# Substitutions in a minibinder against ribose-5-phosphate isomerase

The target is ribose-5-phosphate isomerase from Pseudobdellovibrionaceae.

Target sequence: MKIYIGSDHGGFDLKQELLGSLSALGTSLGKSFEFKDLGCYTSESVNYPDLAKLVCESVLDDYKKLPHFTASEDALSYESVGILFCGSGQGMAMKANKYQQIRAGLCWNSEITTLAREHNNANILCLPGRYINSPVALEMVRIFLTTPFAKGRHSIRVDKIANTI

Starting minibinder: GRDELIDAMVYSLRAVIRRQRARAGDTSAEEQARIDRDLEELGRLLREAYAAGDEAGAAKYAAAIRERFSSVDPRFTNFHLDLIAQ

In silico complex, binder last:
């Protein structure tokens, strides 16, 4: 599975703190994860919508290669997901959710991350880097990458999200 | 492999400590250089102990890392050290 990673300047430090831990996470879980850091690469100010666009479009480009893609299938069964490291995470989540096939979850603890996966089939995780520390963020990423979509009544609701038009 | 896991730990611990010091207003480049040297050396000693099959040495250097860098949340440090020990 490919995991596309992006940050603005507000999430840059948290992303850099986690890169080593993330590279080890697949080994810890006995899984083949390929983390792809798409930037930013410095702590200098950047236009966060551009980083959200880059991550979302990379994920969606991989989805286009799938012969039987549906929004209600478990996002962990597809080729890729994304993680966005931000300051508050609000703008990143808002931008990411402009893409019809993206369900970006703004999460700040393990419980909310679990629900974003189980109930909402989130395929993008947004981390508010000013408000969480490295061990909390690492656990949230682990949960995001391992918690299955519960389906059932939630599948219909996820489909309604995708059909905003 | 184990050497890559040790490199991953060294990278992540360095980044966490740098952010902690910056947030605390600790700007001494000399102190940062000492922290970096200690981390690289303990990482090297840990690698060498595992390469030699020296389980007691590996345990000693893992404990030294926990003690020297005790400002880092132990959940984070132990994620790395426990994985390296496997």

All structures and binding outcomes described here come from computation, and none has been measured.

1. The first trial changes binder Asp73 to Val in the starting design. The aspartate sits in a loop and rests against target Pro135. The variant is predicted to bind worse, so the starting design remains the current lead. No reliable bound structure emerges, which leaves open whether the loop misses the negative charge or struggles to accommodate a branched side chain.

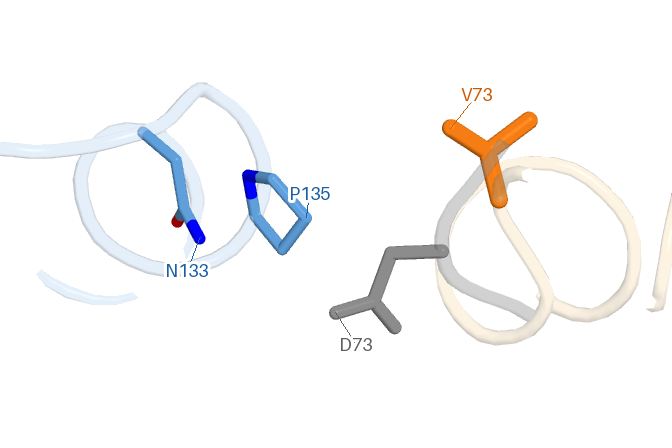
Binder Asp73 to Val, with the old side chain in gray, the new one in orange, and target Asn133 and Pro135 in blue. Dashes in these pictures mark polar contacts in a single prediction; the text follows the consensus of the predictions, so the two can differ.

2. Binder Asp73 to Trp puts a large aromatic ring at the same loop position beside target Pro135. Predicted binding is reduced, and the substitution is dropped. The variant's placement on the target is uncertain. Aromatic rings often stack well on proline, but any such benefit here seems too small to make up for losing the aspartate.

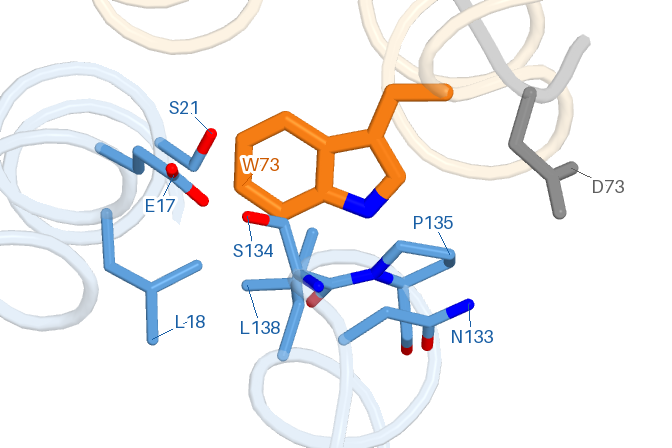
Binder Asp73 to Trp, laid onto the earlier design's pose, near target residues including Asn133, Ser134, Pro135 and Leu138.

3. Binder Asp73 to His offers target Pro135 a polar ring in place of the carboxylate. The modelled interaction gets weaker, and Asp73 stays. There is no dependable pose to inspect, but the result suggests that polarity alone cannot stand in for aspartate's charge or compact shape.

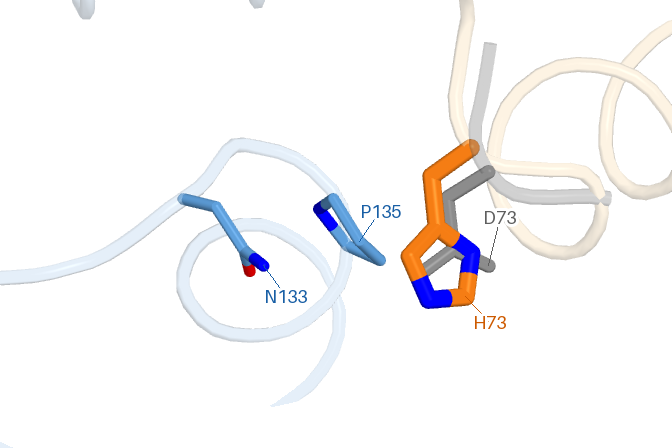
Binder Asp73 to His, shown with target Asn133 and Pro135.

4. In helix 1, binder Leu5 to Ile reshapes a side chain that lies against target Ala24 and Thr27. The result is a predicted loss, and leucine is kept. The new contacts cannot be assigned with confidence. The two residues are the same size, so a plausible cause is isoleucine's branch next to the backbone, which alters its reach and suits a helix less well.

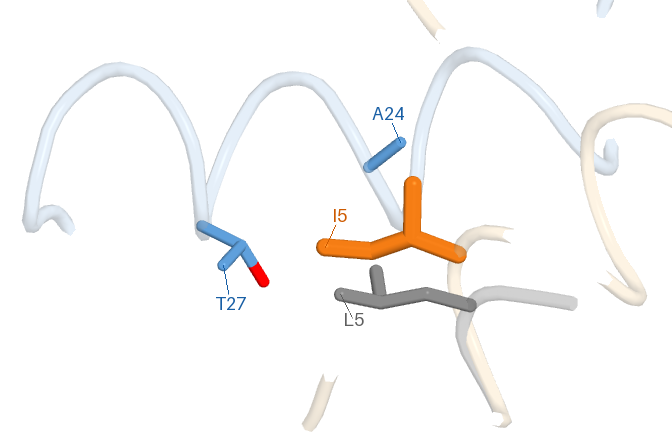
Binder Leu5 to Ile beside target Ala24 and Thr27.

5. Binder Ser12 to Ala removes a hydroxyl from helix 1. The serine sits against target Gly20 and hydrogen-bonds to the backbone of target Glu17, Gly20 and Ser21. This variant is predicted to bind worse and is set aside. Its position on the target is unresolved, but a methyl side chain cannot form hydrogen bonds, so the hydroxyl probably helps fix one helix against the other.

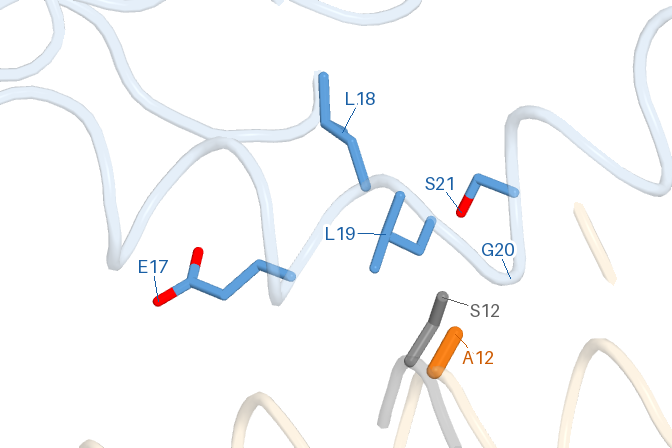
Binder Ser12 to Ala, with the target stretch from Glu17 to Ser21.

6. Binder Leu5 to Val shortens the helix 1 side chain that meets target Ala24 and Thr27. Predicted binding is reduced, leaving the current lead in place. The model gives no trustworthy arrangement for this complex. Valine branches next to the backbone just as isoleucine does, and together they suggest that this site needs leucine's shape as well as its hydrophobicity.

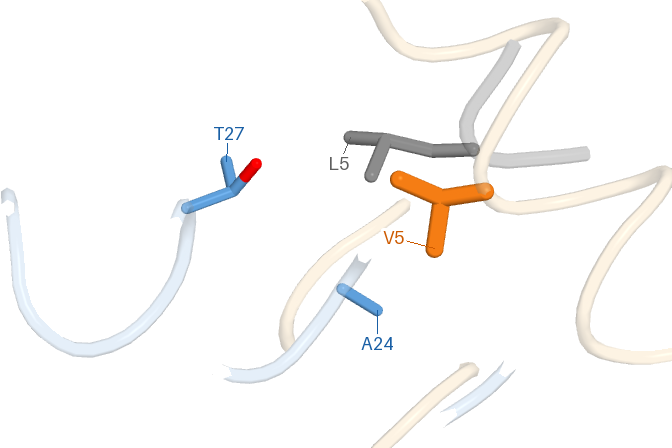
Binder Leu5 to Val, shown with target Ala24 and Thr27.

7. In helix 4, the next substitution is binder His80 to Tyr. The histidine both touches target Ser21 and hydrogen-bonds to it. The modelled interaction gets weaker, so His80 is retained. Tyrosine's contacts are uncertain, though its hydroxyl lies farther out than histidine's ring nitrogens and may overshoot the serine.

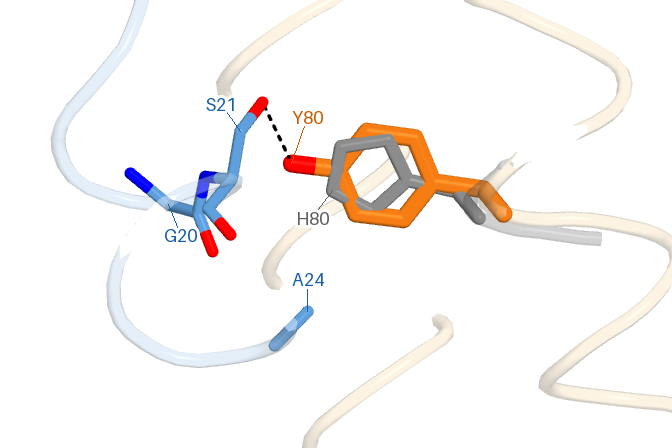
Binder His80 to Tyr near target Gly20, Ser21 and Ala24.

8. Binder Phe79 to Gly removes a helix 4 ring that spans target Ser21, Ala24, Leu25, Ser28 and Leu138. A predicted loss follows, and the substitution is discarded. No convincing bound pose is found. Glycine would likely leave this largely nonpolar patch uncovered, and its flexibility may also loosen the helix.

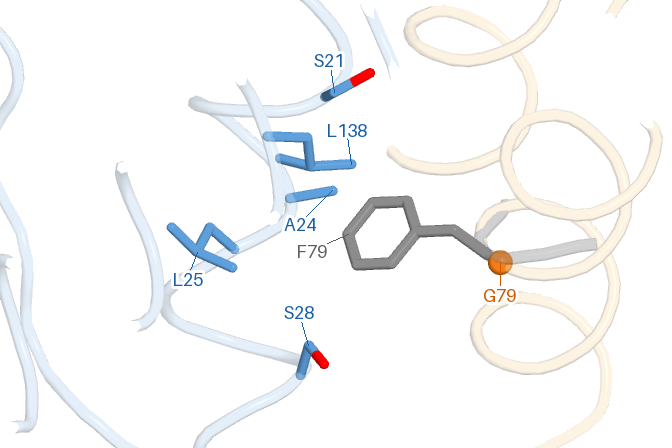
Binder Phe79 to Gly, laid onto the earlier design's pose, with target Ser21, Ala24, Leu25, Ser28 and Leu138.

9. Binder Ala22 to Arg places a long, positively charged side chain at a helix 1 position that has no consistent contact with the target. Predicted binding is improved, and this variant becomes the current lead. Arg22 forms a salt bridge with target Asp13, while elsewhere binder Phe76 loses touch with target Leu18. The gain probably comes from reaching an acidic residue that alanine is too short to meet.

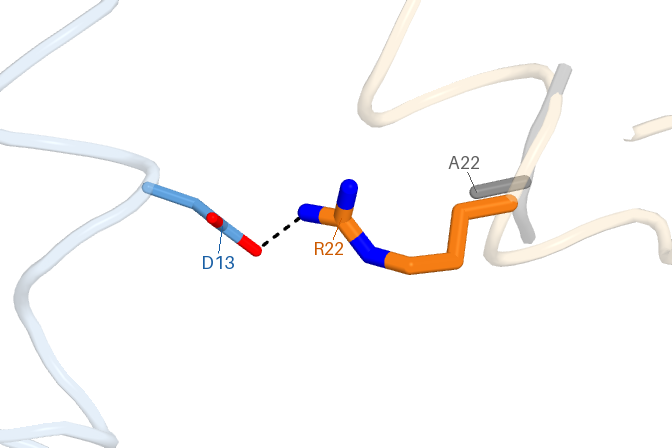
Binder Ala22 to Arg, shown with target Asp13.

10. On the design carrying Arg22, binder Leu83 to Val shortens a helix 4 side chain that touches target Ala24, Thr27 and Ser28. The variant is predicted to bind far better and takes over as the current lead. Val83 still meets Thr27 and Ser28 but no longer reaches Ala24. A smaller residue may let the helix settle more comfortably, although the contacts alone do not explain so large a gain.

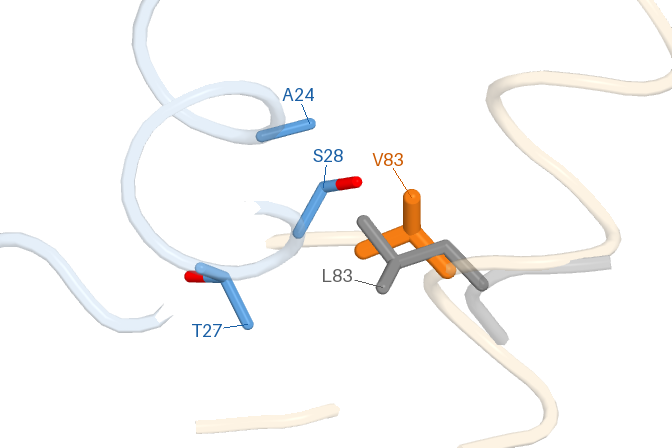
Binder Leu83 to Val beside target Ala24, Thr27 and Ser28.

11. With Arg22 and Val83 in place, binder Asp73 to Ile makes the loop residue next to target Pro135 hydrophobic. The modelled interaction gets much weaker, and the substitution is rejected. The binder cannot be placed reliably. One possibility is that aspartate organizes the loop leading into helix 4, a job it often does near the start of a helix.

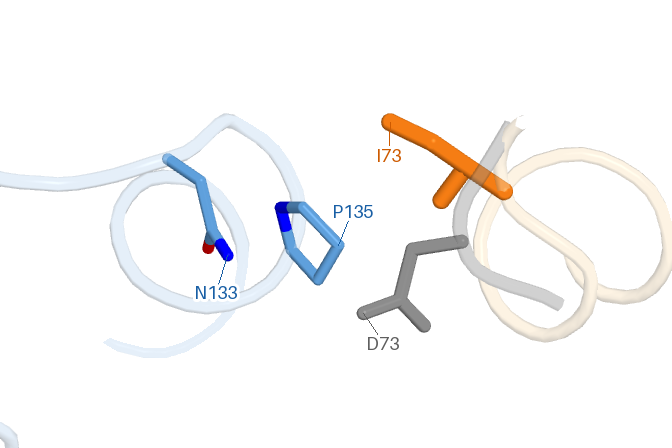
Binder Asp73 to Ile near target Asn133 and Pro135.

12. Binder Phe76 to Ile exchanges a helix 4 ring for an aliphatic side chain. In the current lead, the ring contacts target Ser21, Ser134, Pro135 and Leu138. Predicted binding is essentially unchanged, and Phe76 is kept. Isoleucine preserves the contacts with Ser134, Pro135 and Leu138 but not Ser21, and binder Ser12 loses its hydrogen bonds to the backbone of target Gly20 and Ser21. Hydrophobic bulk appears to matter more here than aromatic character.

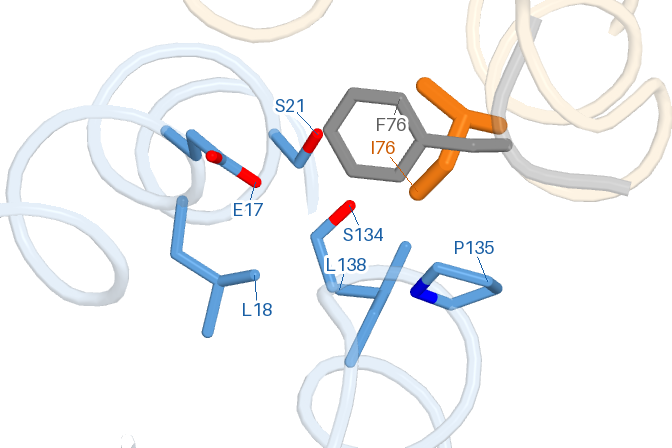
Binder Phe76 to Ile among target residues including Ser21, Ser134, Pro135 and Leu138.

13. Binder Arg75 to Leu replaces a charged helix 4 residue that leans on target Pro135. The outcome is a large predicted loss, so the arginine stays. Leu75 makes no lasting contact with the target, although binder Phe76 regains target Leu18. Leucine may be too short to reach the proline, and the missing charge could also contribute.

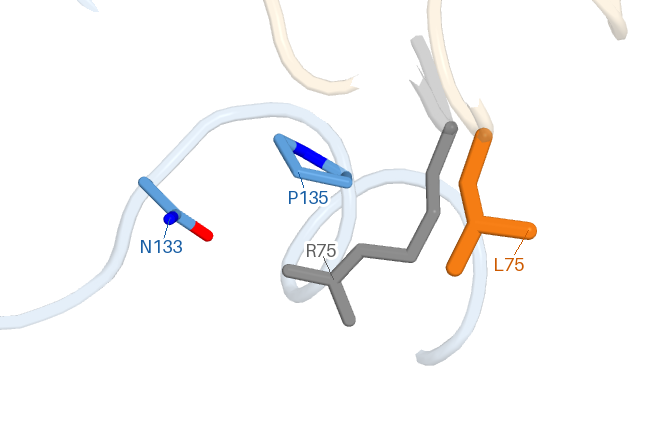
Binder Arg75 to Leu, shown with target Asn133 and Pro135.

14. Binder Asp73 to Leu gives the loop position against target Pro135 a nonpolar side chain of roughly similar shape. Predicted binding is sharply reduced, and the current lead stands. The bound arrangement is too uncertain to read contacts from. With Val, Trp, His, Ile and Leu all faring worse, the likeliest common cause is loss of the carboxylate.

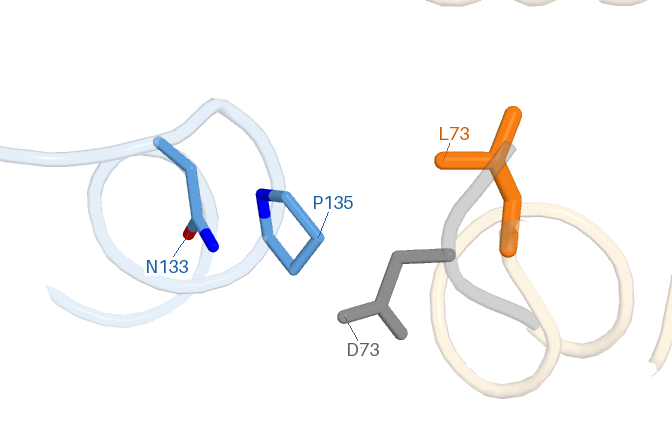
Binder Asp73 to Leu beside target Asn133 and Pro135.

15. Binder Ala8 to Gly takes away a helix 1 methyl group that rests on target Gly20. The modelled interaction gets stronger, and Gly8 joins Arg22 and Val83 in the current lead. The glycine only grazes Gly20, but other contacts shift. Binder Leu5 picks up target Ser23, binder Ser12 settles against target Gly20, and binder Val83 reaches target Ala24. Meanwhile, binder Tyr11 leaves target Leu19, and binder Phe76 and Phe79 leave target Ser21. Removing the methyl plausibly lets the helices sit closer, outweighing glycine's usual cost to helix stability.

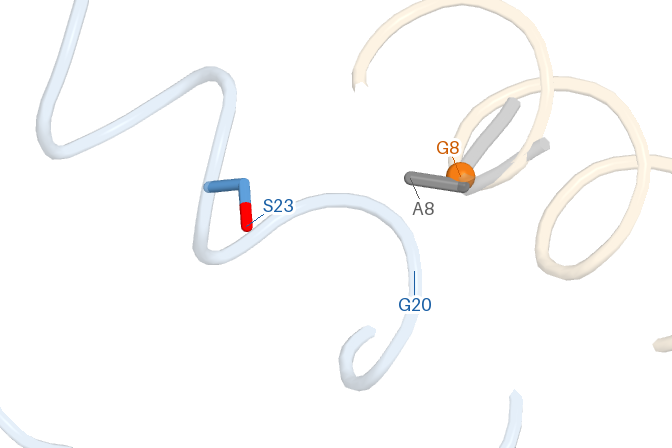
Binder Ala8 to Gly near target Gly20 and Ser23.

16. Binder Val16 to Asn puts a polar amide at a helix 1 position that lies against target Glu17. The variant is predicted to bind far worse and is not carried forward. Asn16 still touches Glu17, so the contacts do not account for the drop. Partly burying an amide without a good hydrogen-bond partner may be costly.

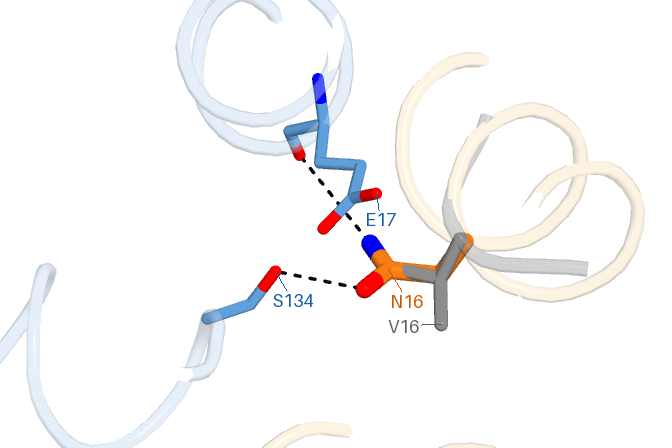
Binder Val16 to Asn, shown with target Glu17 and Ser134.

The best design overall combines binder Ala8 to Gly, Ala22 to Arg and Leu83 to Val, and it is predicted to bind far better than the starting design.

Final minibinder: GRDELIDGMVYSLRAVIRRQRRRAGDTSAEEQARIDRDLEELGRLLREAYAAGDEAGAAKYAAAIRERFSSVDPRFTNFHLDVIAQ

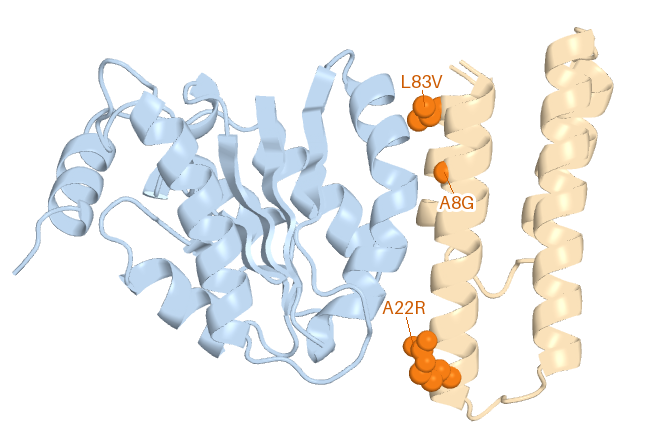
The whole final complex, with the target in pale blue, the binder in pale orange, and the side chains that differ from the start as orange spheres.

For this target, the predictions favor a binder that fits helices 1 and 4 closely against the target helix spanning Asp13 to Ser28 and the patch around target Pro135. On binder helix 1, they favor leucine at position 5, glycine at 8 opposite target Gly20, a hydrogen-bonding serine at 12, and valine over asparagine at 16. Positive charge suits the acidic end of the site, where binder Arg19 pairs with target Glu17 and binder Arg22 with target Asp13.

In the binder's loop and helix 4, the predictions favor Asp73 and Arg75 beside target Pro135, a bulky hydrophobe such as Phe or Ile at 76, and Phe79 over target Ala24, Leu25 and Leu138. Binder His80 supplies a hydrogen bond to target Ser21, and a compact valine suits binder position 83. The binder changes they argue against are branching next to the backbone at 5, removing the hydroxyl at 12 or the side chain at 79, placing hydrophobic or aromatic residues at 73, and using leucine at 75 or tyrosine at 80.